# An antibody Fv against a DUF1905 domain-containing protein

The covered surface of the target, a DUF1905 domain-containing protein from Alphaproteobacteria, comprised its N-terminal tail, the strand that follows, and a neighbouring short helix with its flanking loops.

Target: MAFFPYAFEGAVVHHDLGGMIYTAIFLPDELAAELPFDGPRLRATGEVNDVAFAAAWQPSRGRWYMMLSKKLLRDAGLAVGDVAEVRFRIEPTDQVDAHPDIERALDADDALRRAWDALTPGKRRGWTHRVGSAKTAPTRLKRLVELTSALSGGPDPFARRSKA

Starting Fv: VH: QVQLVQSGAEVKKPGSSVKVSCKASGGDTSVANISWVRQAPGQGLEWMGGIVGKRLTTNYAQKFQGRVTITADESTSTAYMELSSLRSEDTAVYYCARAMPFFSLSTRLLSLYLAIWGQGTTVTVSS VL: QSALTQPASVSASPGQSITISCTGTSSDDGRSIIRSWYQQHPGKAPKLLIFDVSKRPSGVSHRFSGSKSGNTASLTISGLQAEDEADYYCASEPELGSYVFGTGTKVTVL

Structures and outcomes alike were computed, with each mutation's effect inferred from a predicted interface rather than measured. HC and LC mark the binder's heavy and light chains, numbered sequentially; residues without either label belong to the target. Each variant was compared with the template, the best design up to then.

## 1. HC position 102

The mutation was F to M at HC position 102, in CDR-H3, where the ring lay against strand residues A7, F8 and E9. Predicted affinity stayed about as it was. Methionine kept A7 and E9 but lost F8, while LC K55 gained a salt bridge to E85. The ring seemed dispensable, but the template stood.

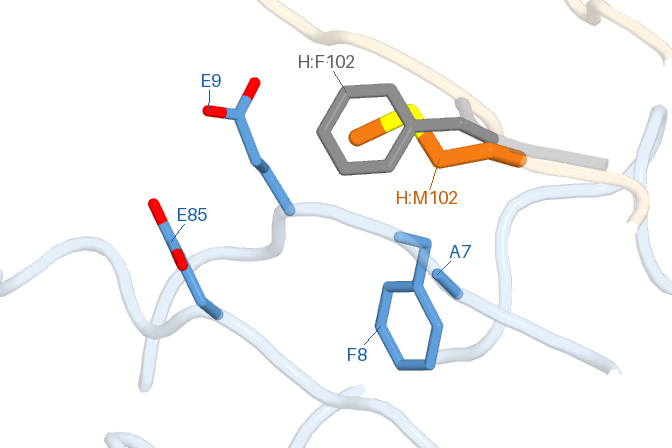
F to M at HC 102 beside A7, F8, E9 and E85, with the old side chain gray, the new orange and target residues blue. Throughout, dashed lines are the polar contacts of just the one model drawn; the description keeps to bonds found in a majority of the models.

## 2. HC position 99

A to G at HC position 99 altered a CDR-H3 residue with no lasting target contact. Bearing glycine, the binder was predicted to bind more strongly and became the template. Glycine made no contact either, but HC D28 met F3 and the HC K54 backbone hydrogen-bonded to E34, while LC S58 left M1. Extra backbone freedom may have let the loop settle differently.

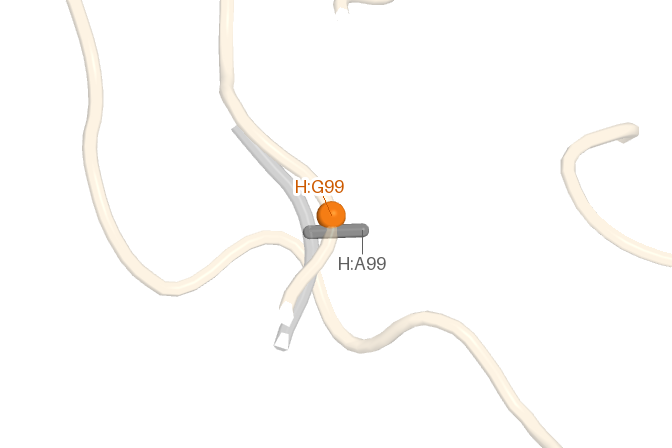
A to G at HC 99, with no target residue near enough to draw.

## 3. HC position 110

L to I at HC position 110 changed a CDR-H3 side chain resting on helix residues E30 and L31. Modelled binding was far weaker than in the template, and no reliable pose emerged. As the two residues are isomers, shape was the likely cause: isoleucine branches closer to the backbone.

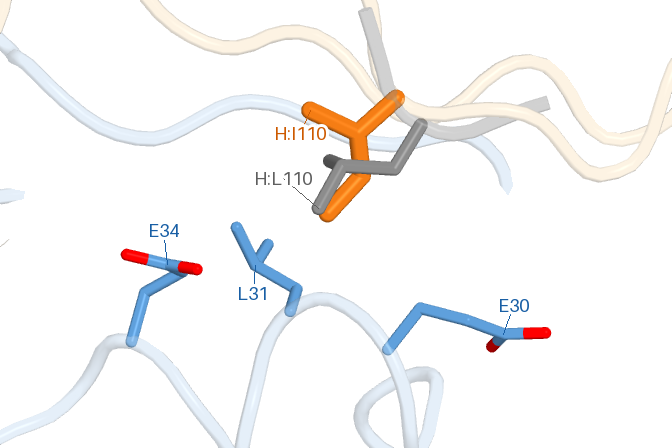
L to I at HC 110, with E30, L31 and E34.

## 4. HC position 103

Next came F to V at HC position 103. This CDR-H3 phenylalanine made backbone hydrogen bonds with A7 and E9 and laid its ring against F8, P28 and E30. Valine was a large predicted loss for binding, leaving no trustworthy complex. It was probably too short to bridge strand and helix.

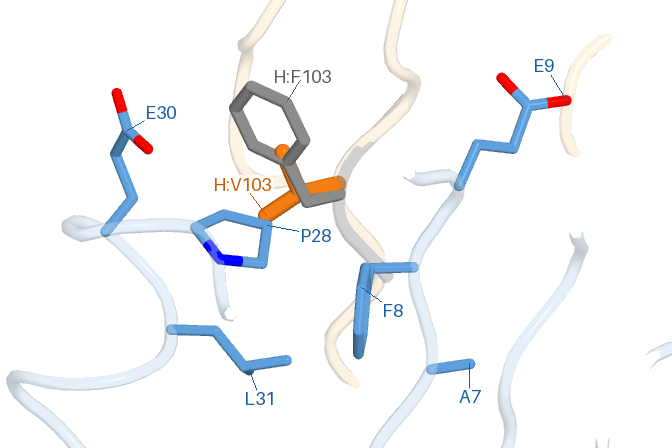
F to V at HC 103, with A7, F8, E9, P28, E30 and L31.

## 5. HC positions 29 and 54

This variant combined T to A at HC position 29 with K to R at HC position 54. The CDR-H1 threonine had no steady contact; the CDR-H2 lysine hydrogen-bonded to the A33 and L35 backbone, leaned on E34 and bonded to it through its own backbone. The pair helped computed binding and was carried forward. Alanine stayed clear of the target, while arginine traded the hydrogen bonds for packing against E34 and P36. Neither could be credited alone.

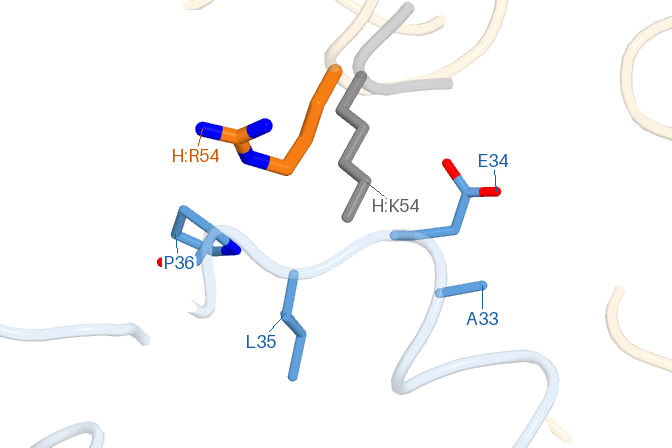
K to R at HC 54, with A33, E34, L35 and P36.

## 6. HC position 103 and LC position 96

F to R at HC position 103, the ring on F8, P28 and E30, accompanied L to I at LC position 96, a CDR-L3 residue without stable contacts. Predicted affinity fell sharply, and the binder could not be placed confidently. A charge in that largely nonpolar site was the likelier culprit, though the LC mutation could have contributed.

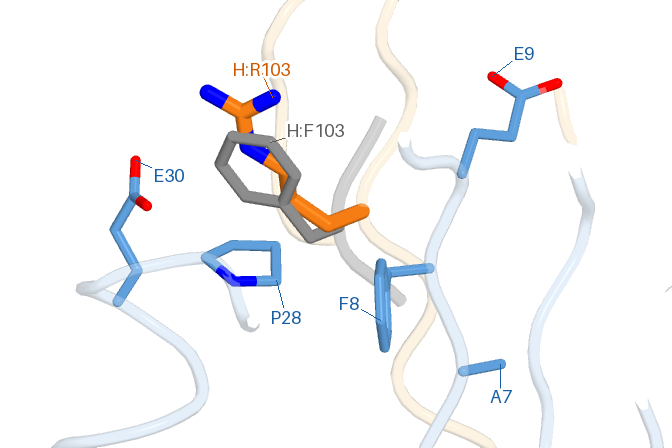
F to R at HC 103, with A7, F8, E9, P28 and E30.

## 7. HC positions 28 and 110

D to N at HC position 28, which touched F3 from CDR-H1, came with L to G at HC position 110, which then touched E30. With both, the binder was expected to bind far less strongly and had no dependable pose. Stripping the leucine side chain from the helix was a plausible cause, but was not tested separately.

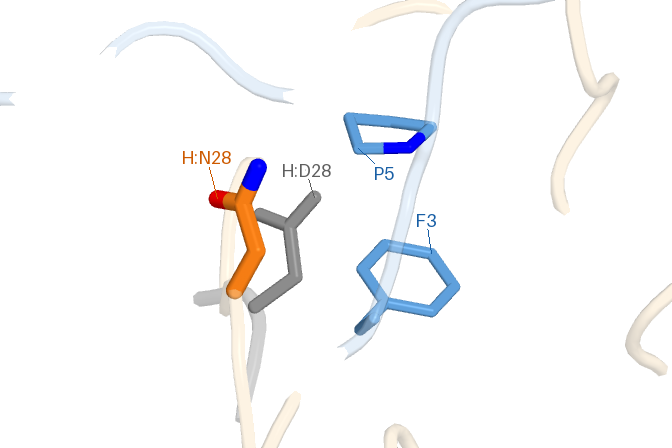
D to N at HC 28, overlaid on the template's pose, with F3 and P5.

## 8. HC positions 102 and 110

F to E at HC position 102 and L to K at HC position 110 replaced the side chains covering A7 to E9 and E30, respectively. The modelled association was much weaker than the template's, with no credible arrangement. Both put charges where hydrophobic groups had packed, and glutamate may also have repelled E9; their shares were unresolved.

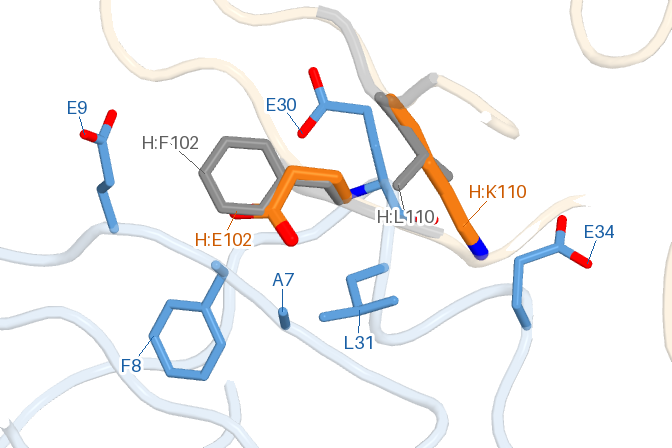
F to E at HC 102 and L to K at HC 110, overlaid on the template's pose, with A7, F8, E9, E30, L31 and E34.

## 9. HC position 105

L to F at HC position 105 changed a CDR-H3 residue that contacted E9, G10 and V83 and hydrogen-bonded to E9 through its backbone. The mutation was roughly binding-neutral in the prediction and was not kept. Phenylalanine preserved those contacts and reached A11, while LC K55 lost its salt bridge to E85. There was apparently room for a ring, but no net benefit.

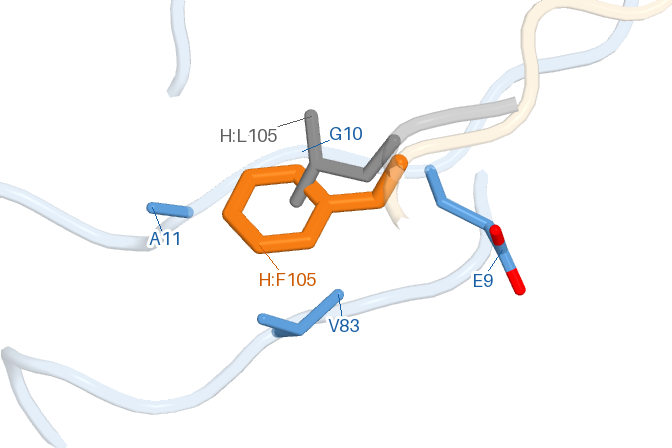
L to F at HC 105, with E9, G10, A11 and V83.

## 10. HC position 54

R to K at HC position 54 reverted the arginine lying against E34 and P36. The change was about neutral for computed binding, so arginine stayed. Lysine recovered its hydrogen bonds with A33, E34 and L35. Either long, basic residue seemed to suit the helix end, hinting that HC A29 contributed to variant 5's gain, though contacts did not explain how.

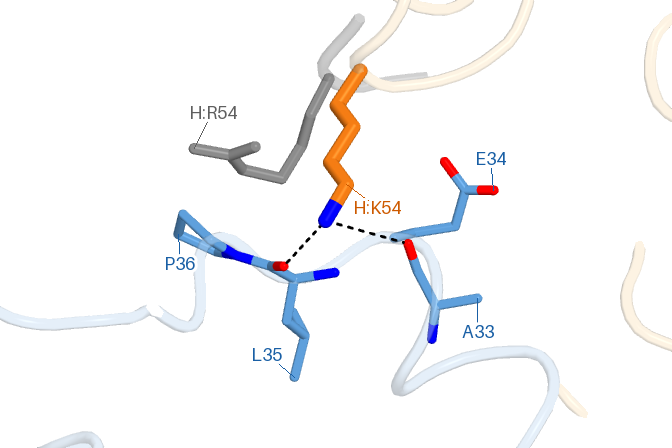
R to K at HC 54, with A33, E34, L35 and P36.

## 11. HC position 108

R to Q at HC position 108 removed a CDR-H3 charge with no persistent target partner. Predicted affinity was essentially unchanged, and the template remained. Glutamine only grazed E30, and the salt bridge from LC K55 to E85 disappeared, suggesting that neither contact mattered much.

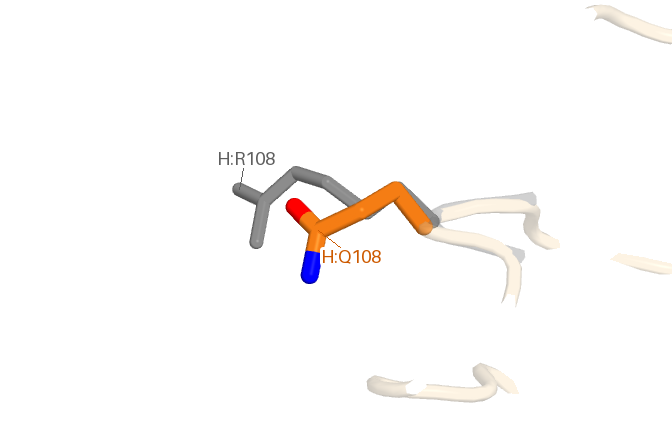
R to Q at HC 108, with no target residue within drawing range.

## 12. HC position 103

F to H at HC position 103 exchanged the ring contacting F8, P28 and E30. Bearing histidine, the binder was predicted to bind less strongly. The backbone bonds and the packing on F8 and P28 survived; E30 was lost, though it gained a hydrogen bond from the HC L110 backbone. A smaller, more polar ring probably filled the site only partly, yet better than valine.

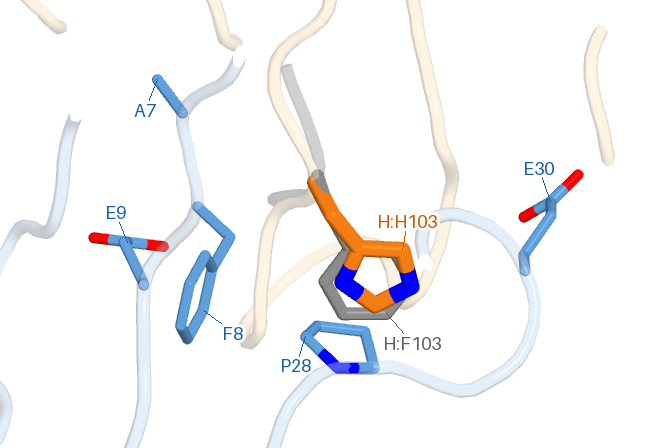
F to H at HC 103, with A7, F8, E9, P28 and E30.

## 13. HC position 101

P to I at HC position 101 replaced a CDR-H3 proline that sat against Y6 and made a backbone hydrogen bond with A7. Modelled binding was stronger than in the template, and the mutation was adopted. Isoleucine kept both contacts, added a backbone bond with P5 and reached L31 and E34. HC R98 and HC A115 met F3, HC D28 left it, and HC M100 shifted from F3 and P5 to A7. The backbone NH that proline lacks probably extended the strand pairing, while the side chain filled space beside the helix.

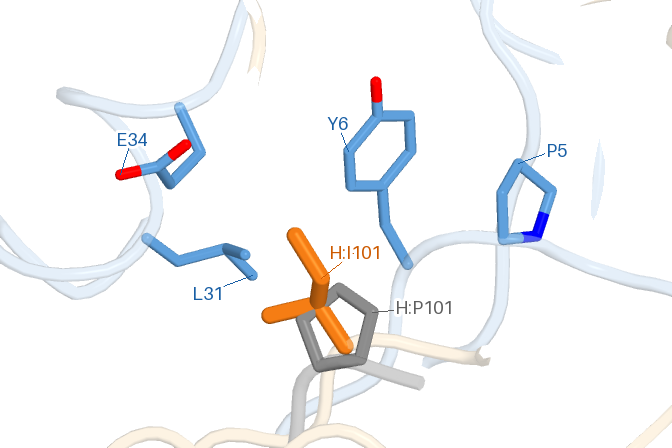
P to I at HC 101, with P5, Y6, L31 and E34.

## 14. HC positions 30 and 115

S to T at HC position 30, without steady contacts in CDR-H1, was paired with A to E at HC position 115, against F3 in CDR-H3. Together they were about binding-neutral in the model and were not retained. Threonine made no lasting contact and glutamate still touched F3, perhaps leaving its charge in solvent.

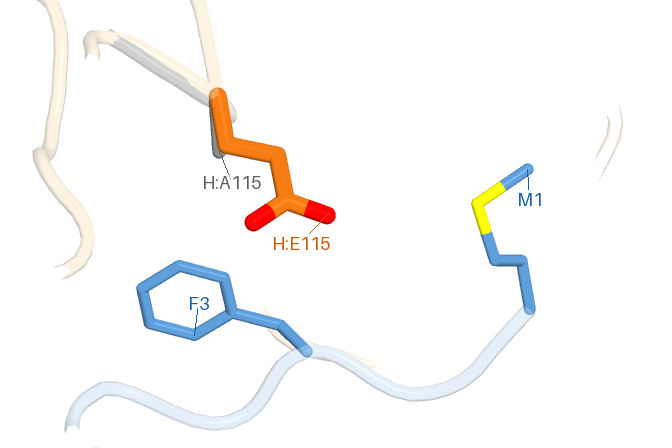
A to E at HC 115, with M1 and F3.

## What the predictions favor

Variant 13 was best overall, with a confidently modelled interface and far better predicted binding than the start. It carried HC A29, R54, G99 and I101.

Final Fv: VH: QVQLVQSGAEVKKPGSSVKVSCKASGGDASVANISWVRQAPGQGLEWMGGIVGRRLTTNYAQKFQGRVTITADESTSTAYMELSSLRSEDTAVYYCARGMIFFSLSTRLLSLYLAIWGQGTTVTVSS VL: QSALTQPASVSASPGQSITISCTGTSSDDGRSIIRSWYQQHPGKAPKLLIFDVSKRPSGVSHRFSGSKSGNTASLTISGLQAEDEADYYCASEPELGSYVFGTGTKVTVL

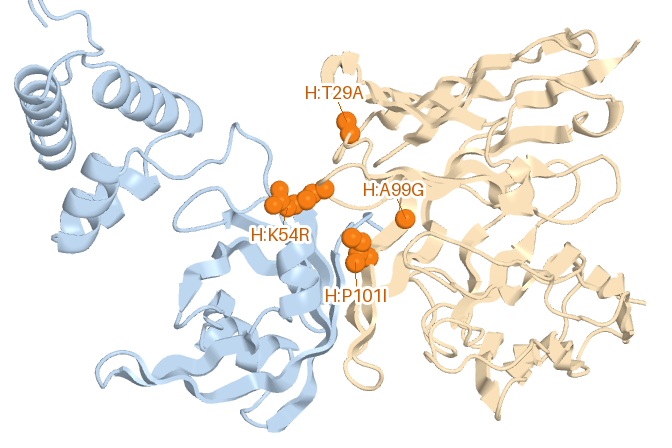
The final complex, with the target pale blue, the binder pale orange and side chains differing from the start as orange spheres.

The predictions favored a CDR-H3 that paired its backbone with P5, A7 and E9, using isoleucine over proline at HC 101 and glycine over alanine at HC 99. Between strand and helix, they called for phenylalanine at HC 103 and leucine at HC 110. They accepted phenylalanine or methionine at HC 102, leucine or phenylalanine at HC 105, and arginine or lysine at HC 54, while HC 108 and 115 tolerated the polar replacements tried. The mutations to avoid were smaller or more polar residues at HC 103 and even isoleucine at HC 110; glycine at HC 110 and charges at HC 102, 103 or 110 also looked unfavorable, though each was tested only alongside another mutation.